Mutations in a nanobody designed against a Niabella M15 family metallopeptidase

The target was an M15 family metallopeptidase from Niabella: MTDNEVLAIYGSPGNTNNFTQILAPFPLVIAWDKNVLVQKLTCHKKIAQPLLNVLKDLLSTYGKKRLRELHIDYYGGLYNLRKMRGSATRWSRHSWAIAIDLDPERNLLREDHTTARFARSEYKPMIDIFYRHGFVGYGPEQDYDWMHFEIGI

Starting nanobody (both chains numbered sequentially): QVQLQESGGGLEQPGGSLRLSCATSGVILSESVMGWYRQAPGKQRELVATFFPGGSTAYADFVEGRFTISRDNAKNTVYLQMNGLRPEDTAVYYCHALAYSPSRGRYLRYWGQGTQVTVSS

This is the structural model for those sequences.
Amino acid sequence: MTDNEVLAIYGSPGNTNNFTQILAPFPLVIAWDKNVLVQKLTCHKKIAQPLLNVLKDLLSTYGKKRLRELHIDYYGGLYNLRKMRGSATRWSRHSWAIAIDLDPERNLLREDHTTARFARSEYKPMIDIFYRHGFVGYGPEQDYDWMHFEIGI
Amino acid sequence: QVQLQESGGGLEQPGGSLRLSCATSGVILSESVMGWYRQAPGKQRELVATFFPGGSTAYADFVEGRFTISRDNAKNTVYLQMNGLRPEDTAVYYCHALAYSPSRGRYLRYWGQGTQVTVSS
Repeated sequence: MTDNEVLAIYGSPGNTNNFTQILAPFPLVIAWDKNVLVQKLTCHKKIAQPLLNVLKDLLSTYGKKRLRELHIDYYGGLYNLRKMRGSATRWSRHSWAIAIDLDPERNLLREDHTTARFARSEYKPMIDIFYRHGFVGYGPEQDYDWMHFEIGI
Repeated sequence: QVQLQESGGGLEQPGGSLRLSCATSGVILSESVMGWYRQAPGKQRELVATFFPGGSTAYADFVEGRFTISRDNAKNTVYLQMNGLRPEDTAVYYCHALAYSPSRGRYLRYWGQGTQVTVSS
């Protein structure tokens, strides 16, 4: 989606009146503090049901044990009001609470498909689940920032 | 192979109605993200409406409740009901699918050829 398409559907960045909380069907590990779990996630109202459906399908496909083994339940953030890296003018998609980061430690910003964990074949079902519910990944689309999934409609 | 075929465009007066259809083949609608986009001459393409596989919908703010996207899985067809048409709705309207390609082993974006909607001023 272009920035203009995002503005047309999701409104202004940082407008918390457009946000809601969802209850994930499994706890997620805070990626920067692995002793901390989160289960309530703040996201844009318009992606709340699609995102919940992603999480439910992840649980039913992998189970809790396999999610942990694959680090799919490692939460890297969702809402964060900030500019895109390297830009003074463009907002990060996290500013609308329409993007989620997973397992940033194994999917660093500049890693491509040769090193990023989520590019491996065992993660294809996870990627397909995101796409099936209207999300896109920067990994499959651009081959960088494989941690990042955002609403793609 | 995936095909999207739009129909139902035409010339209408302000305040009038049109129903656009997108006939699909090679797409499993219940597992695909379907959408309508539009592009006026000299303007960038813009998203109009989305129908998610789970049945939820989203609309651009400029729709202002005038358009309704719907899906008929049995007929493999997606619709855009357009009411309260305005001259600024004049554009080519495109059906769009985000759908799994078995031959490519991944989700791909597919576009129809478009259908012209013209609302007289």

All structures and mutation effects described here came from computational predictions, and none was measured.

The first mutant carried Tyr100Ser in the nanobody's CDR3, where the tyrosine only grazed target Lys124 and Asp128. The mutation was predicted to be harmful, so the starting design remained the incumbent, the best design so far. The mutant had no reliable modelled pose. Serine may have been too short to reach those charged residues.

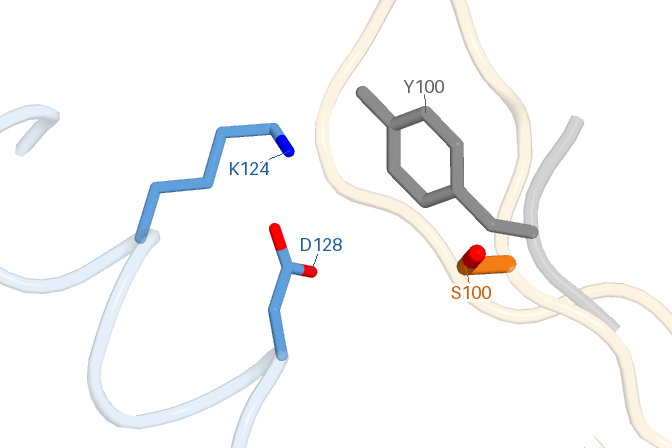
Tyr100Ser laid onto the incumbent's pose, with the old side chain gray, the new one orange, and target Lys124 and Asp128 blue. The close-ups each come from a single predicted structure, whose polar contacts are dashed; some don't hold up in repeat predictions, and the text doesn't count them.

Tyr107Glu replaced a CDR3 ring that rested against target Asp128, Tyr131 and Arg132. It was predicted to destabilize the complex severely and was dropped. The nanobody could not be placed with confidence, but glutamate would have removed a broad packing surface and brought a negative charge near Asp128.

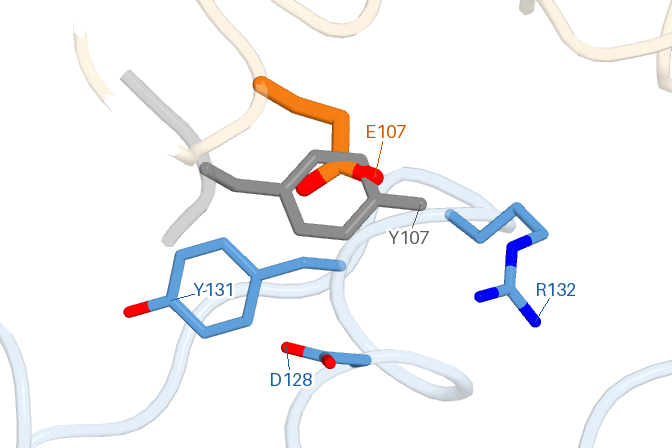
Tyr107Glu beside target Asp128, Tyr131 and Arg132.

Tyr107Arg put the opposite charge in place of the same ring. This was predicted to be very harmful too, and again no dependable pose emerged. Arginine could in principle have paired with target Asp128, so the result suggested that the site depended more on aromatic packing than on charge.

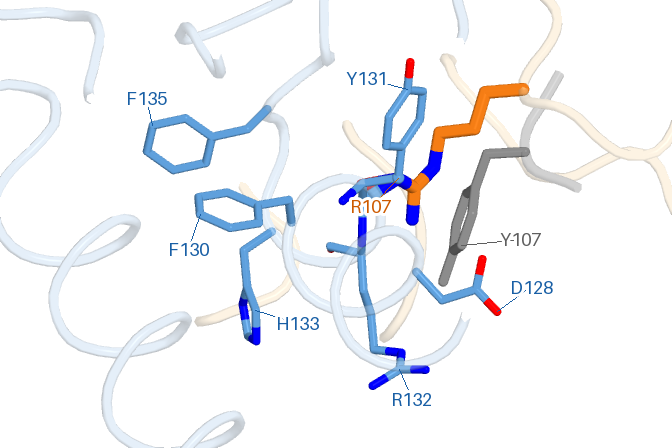
Tyr107Arg with target Asp128, Phe130, Tyr131, Arg132, His133 and Phe135.

Tyr100Phe removed only the hydroxyl from the CDR3 tyrosine that skimmed target Lys124 and Asp128. The prediction was a less stable complex, and the incumbent stayed. The mutant's pose was uncertain. Since neither a bare ring nor serine's short hydroxyl had sufficed, the position may have needed both reach and a polar tip.

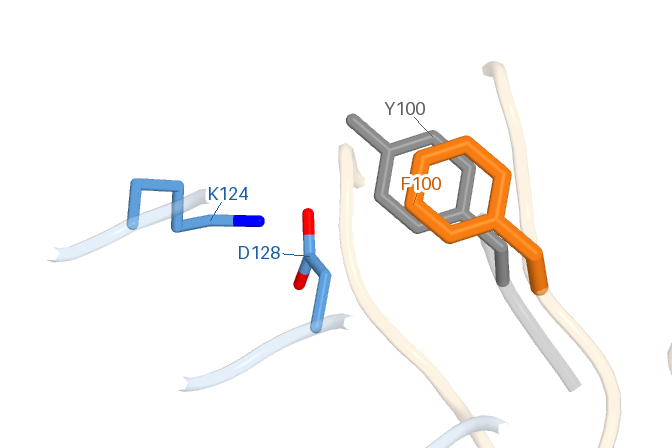
Tyr100Phe near target Lys124 and Asp128.

In CDR2, Ser56Ile swapped a small polar residue in slight contact with target Pro50 for a branched hydrophobic one. It was predicted to be strongly destabilizing and was not kept. There was no trustworthy pose to explain why, though isoleucine may have been too bulky for this part of the loop.

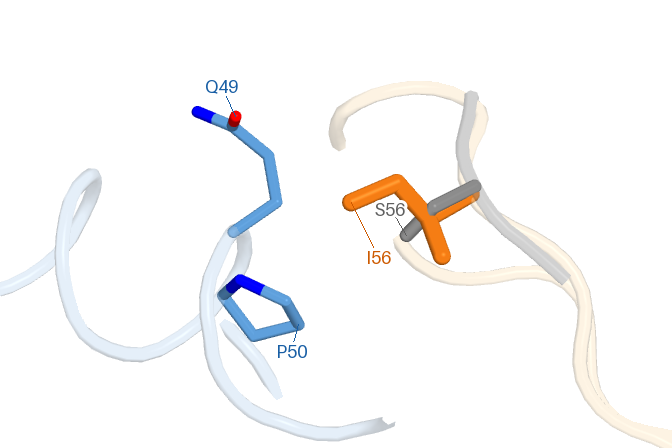
Ser56Ile laid onto the incumbent's pose, with target Gln49 and Pro50.

Ser56Asn gave the same position, at the edge of target Pro50, a polar amide. It was also predicted to do great harm, leaving serine in place. The binding geometry was again unresolved. With a polar and a nonpolar replacement both faring badly, serine's small size seemed the likeliest requirement.

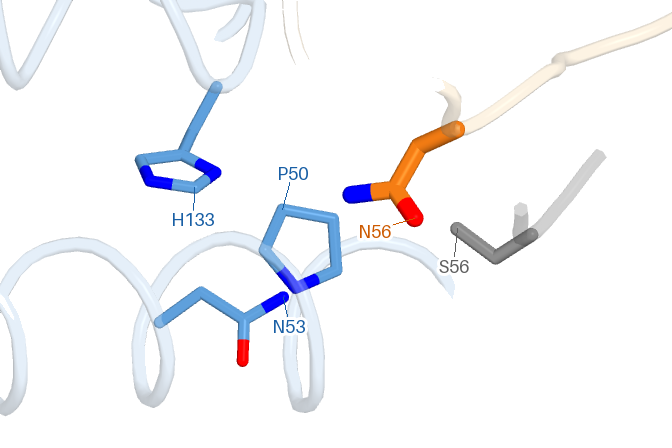
Ser56Asn with target Pro50, Asn53 and His133.

Tyr100Lys introduced a long, positively charged side chain where the CDR3 tyrosine had brushed target Lys124 and Asp128. It was predicted to stabilize the complex, and this mutant became the incumbent. Lys100 formed a salt bridge with Asp128. That fitted the serine and phenylalanine results, as lysine offered both the length to reach the carboxylate and a tip that could pair with it.

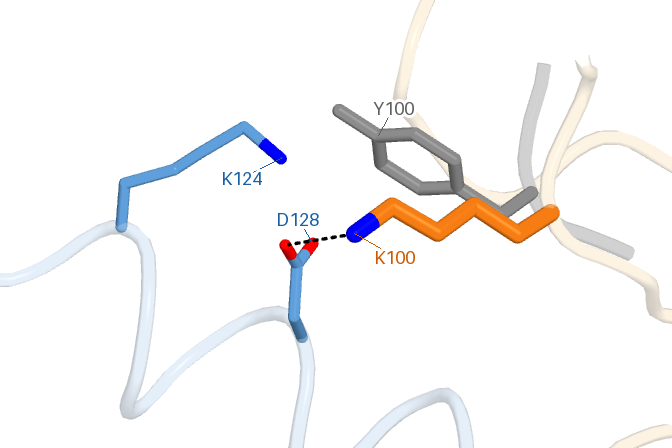
Tyr100Lys beside target Lys124 and Asp128.

Tyr107Arg was then tried with Lys100 present, again replacing the ring that lay on target Asp128, Tyr131 and Arg132. As before, it was predicted to be very harmful and was discarded. No convincing pose was found, and the nearby salt bridge apparently could not make up for the missing ring.

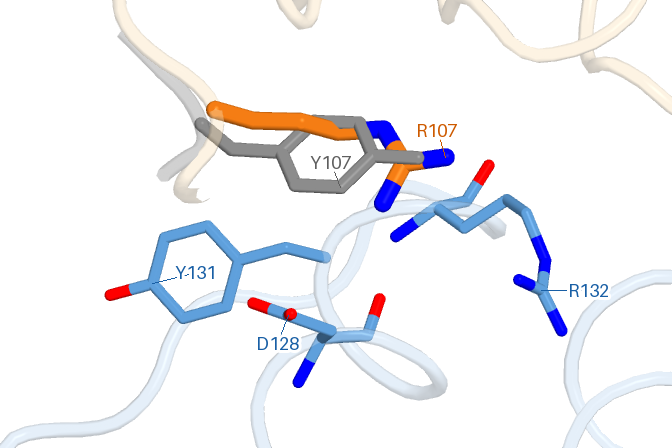
Tyr107Arg laid onto the incumbent's pose, with target Asp128, Tyr131 and Arg132.

Ala58Leu enlarged a CDR2 residue that scarcely reached target Ile9 and Lys46. The mutation was predicted to stabilize the complex greatly, and it joined Lys100 in the incumbent. Leu58 nestled against target Ile9, Tyr10 and Lys46, probably filling hydrophobic space that alanine had left open. Contacts shifted elsewhere as well. Nanobody Val33 and Phe52 traded target Gly134 for His133, nanobody Glu31 settled against target Arg132, and nanobody Gln44 lost a hydrogen bond to target Asn4. Some of the gain may have come from this reseating.

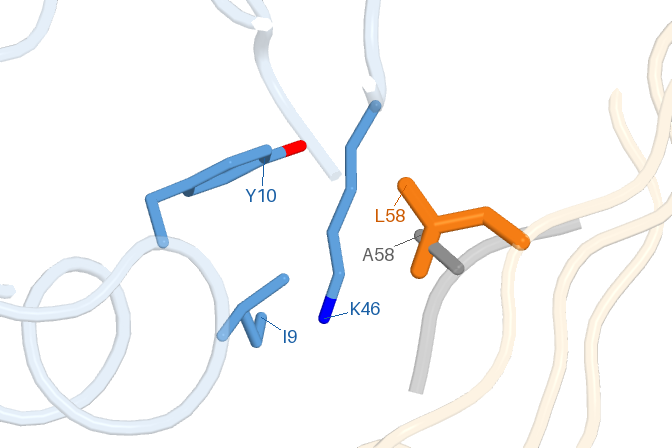
Ala58Leu with target Ile9, Tyr10 and Lys46.

Tyr107Phe took the hydroxyl off the CDR3 ring contacting target Asp128, Tyr131 and Arg132. It was predicted to be harmful, though less drastically than the charged replacements had been, and tyrosine was retained. Phenylalanine lay against the same residues, which supported the idea that the ring supplied the packing. The contacts did not reveal what the hydroxyl added.

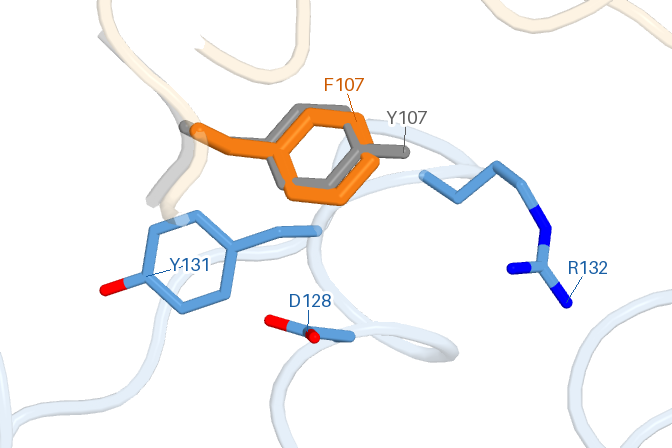
Tyr107Phe beside target Asp128, Tyr131 and Arg132.

In CDR1, Glu31Val exchanged an acidic residue leaning on target Arg132 for a short hydrophobic one. This was predicted to destabilize the complex, so the incumbent stood. Valine still touched Arg132 but could not complement its positive charge, a likely reason for the loss. A hydrogen bond from the backbone of nanobody Tyr59 to target Lys46 also disappeared.

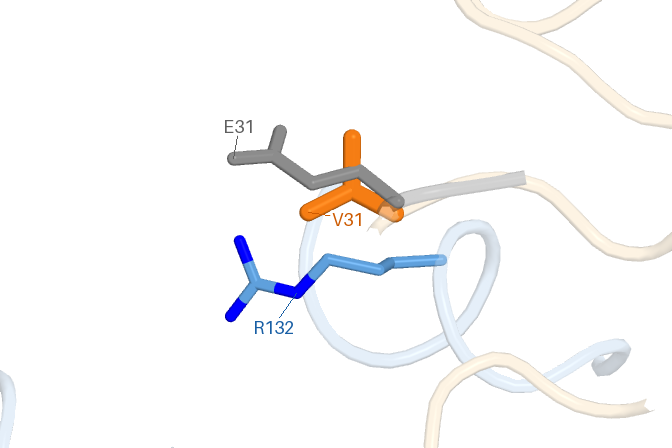
Glu31Val next to target Arg132.

Phe52Asn put a small amide in place of the CDR2 ring that sat against target Pro50, His133 and Ile151. Severe destabilization was predicted, and the mutant was set aside. Its pose could not be established. Asparagine was presumably too small and too polar to cover this largely nonpolar patch.

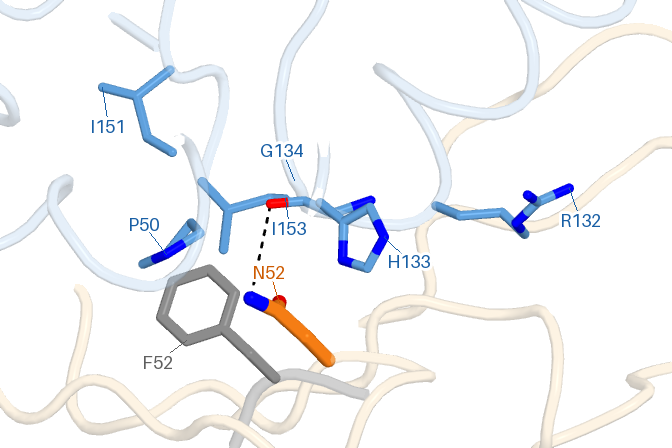
Phe52Asn with target Pro50, Arg132, His133, Gly134, Ile151 and Ile153.

Pro53Val altered the neighbouring CDR2 residue, which was in contact with target Arg132. It was predicted to be helpful and was carried forward with Leu58 and Lys100. Val53 touched both Arg132 and His133 of the target. Meanwhile, nanobody Glu31 and Phe52 gave up their packing against Arg132 and His133 respectively, and the backbone of nanobody Tyr59 lost its hydrogen bond to target Lys46. A better fit of the branched side chain, or release from proline's backbone constraint, may have outweighed those losses.

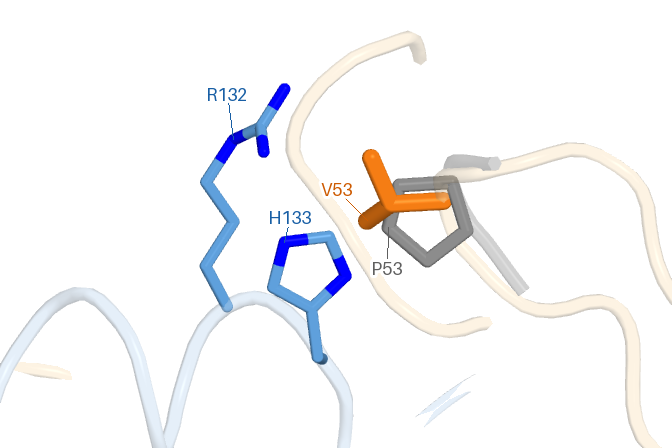
Pro53Val beside target Arg132 and His133.

Gly54Ser added a side chain to a CDR2 residue that made only glancing contact with target Asn53. The mutation was predicted to be very harmful, and glycine stayed. Serine engaged Asn53 no better, while nanobody Val53 came away from target His133 and nanobody Ser56 from target Gln49. Glycine allows backbone angles that other residues disfavor, so the loop may have needed it to lie against the target.

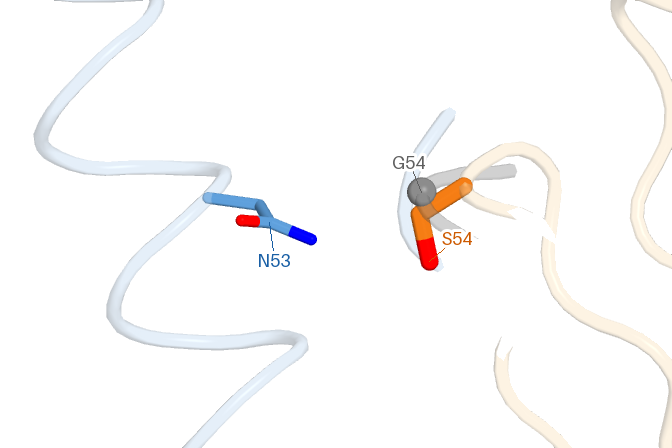
Gly54Ser near target Asn53.

Tyr59Asp placed an acid at a CDR2 position whose tyrosine lightly touched target Lys46. It was predicted to be harmless but brought no clear gain, so the incumbent was unchanged. Asp59 hydrogen-bonded to Lys46 through its backbone, as tyrosine had in an earlier incumbent, suggesting that the side chain mattered little here.

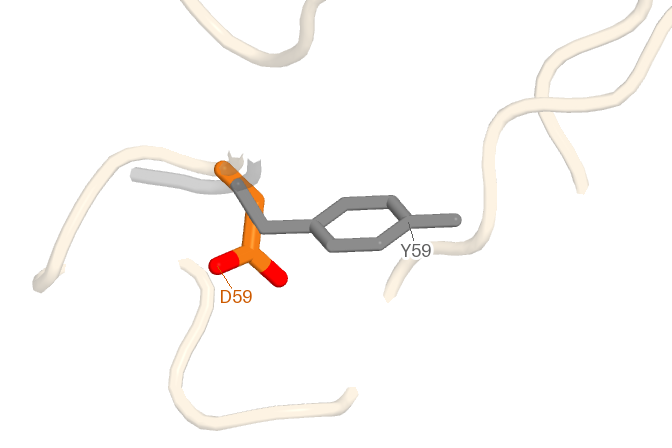
Tyr59Asp, with no target residue close enough to be drawn.

The best design overall was Pro53Val + Ala58Leu + Tyr100Lys, which had a confidently modelled interface and was predicted to form a far more stable complex than the starting nanobody. Its sequence was: QVQLQESGGGLEQPGGSLRLSCATSGVILSESVMGWYRQAPGKQRELVATFFVGGSTLYADFVEGRFTISRDNAKNTVYLQMNGLRPEDTAVYYCHALAKSPSRGRYLRYWGQGTQVTVSS

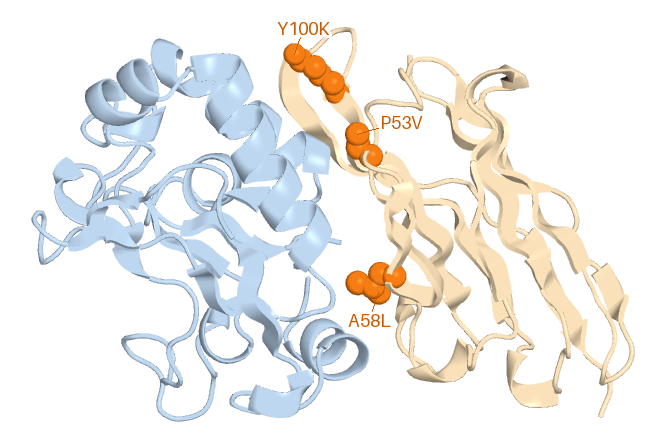
The whole final complex, with the target pale blue, the nanobody pale orange, and the side chains of Pro53Val + Ala58Leu + Tyr100Lys as orange spheres.

Against this target, the predictions favored hydrophobic packing from CDR2. Leucine at nanobody position 58, against target Ile9, Tyr10 and Lys46, gave the largest predicted gain. Phenylalanine at 52 covered target Pro50 and Ile151, and valine at 53 met target Arg132 and His133. In CDR3 they favored an aromatic ring at 107, preferably tyrosine, lying along the target helix that bore Asp128, Tyr131 and Arg132. Complementary charges suited the same helix, with nanobody Lys100 and Glu31 forming salt bridges to Asp128 and Arg132 respectively in the final model. Nanobody Val33, Thr50 and Leu98 also gathered on target Ile153, although their importance was not tested.

The changes to avoid, according to the predictions, were a charge at 107, a small polar residue at 52, loss of the acid at 31, and a short or wholly nonpolar side chain at 100. Positions 54 and 56 were best left as glycine and serine, since every larger residue tried there was predicted to destabilize the complex severely.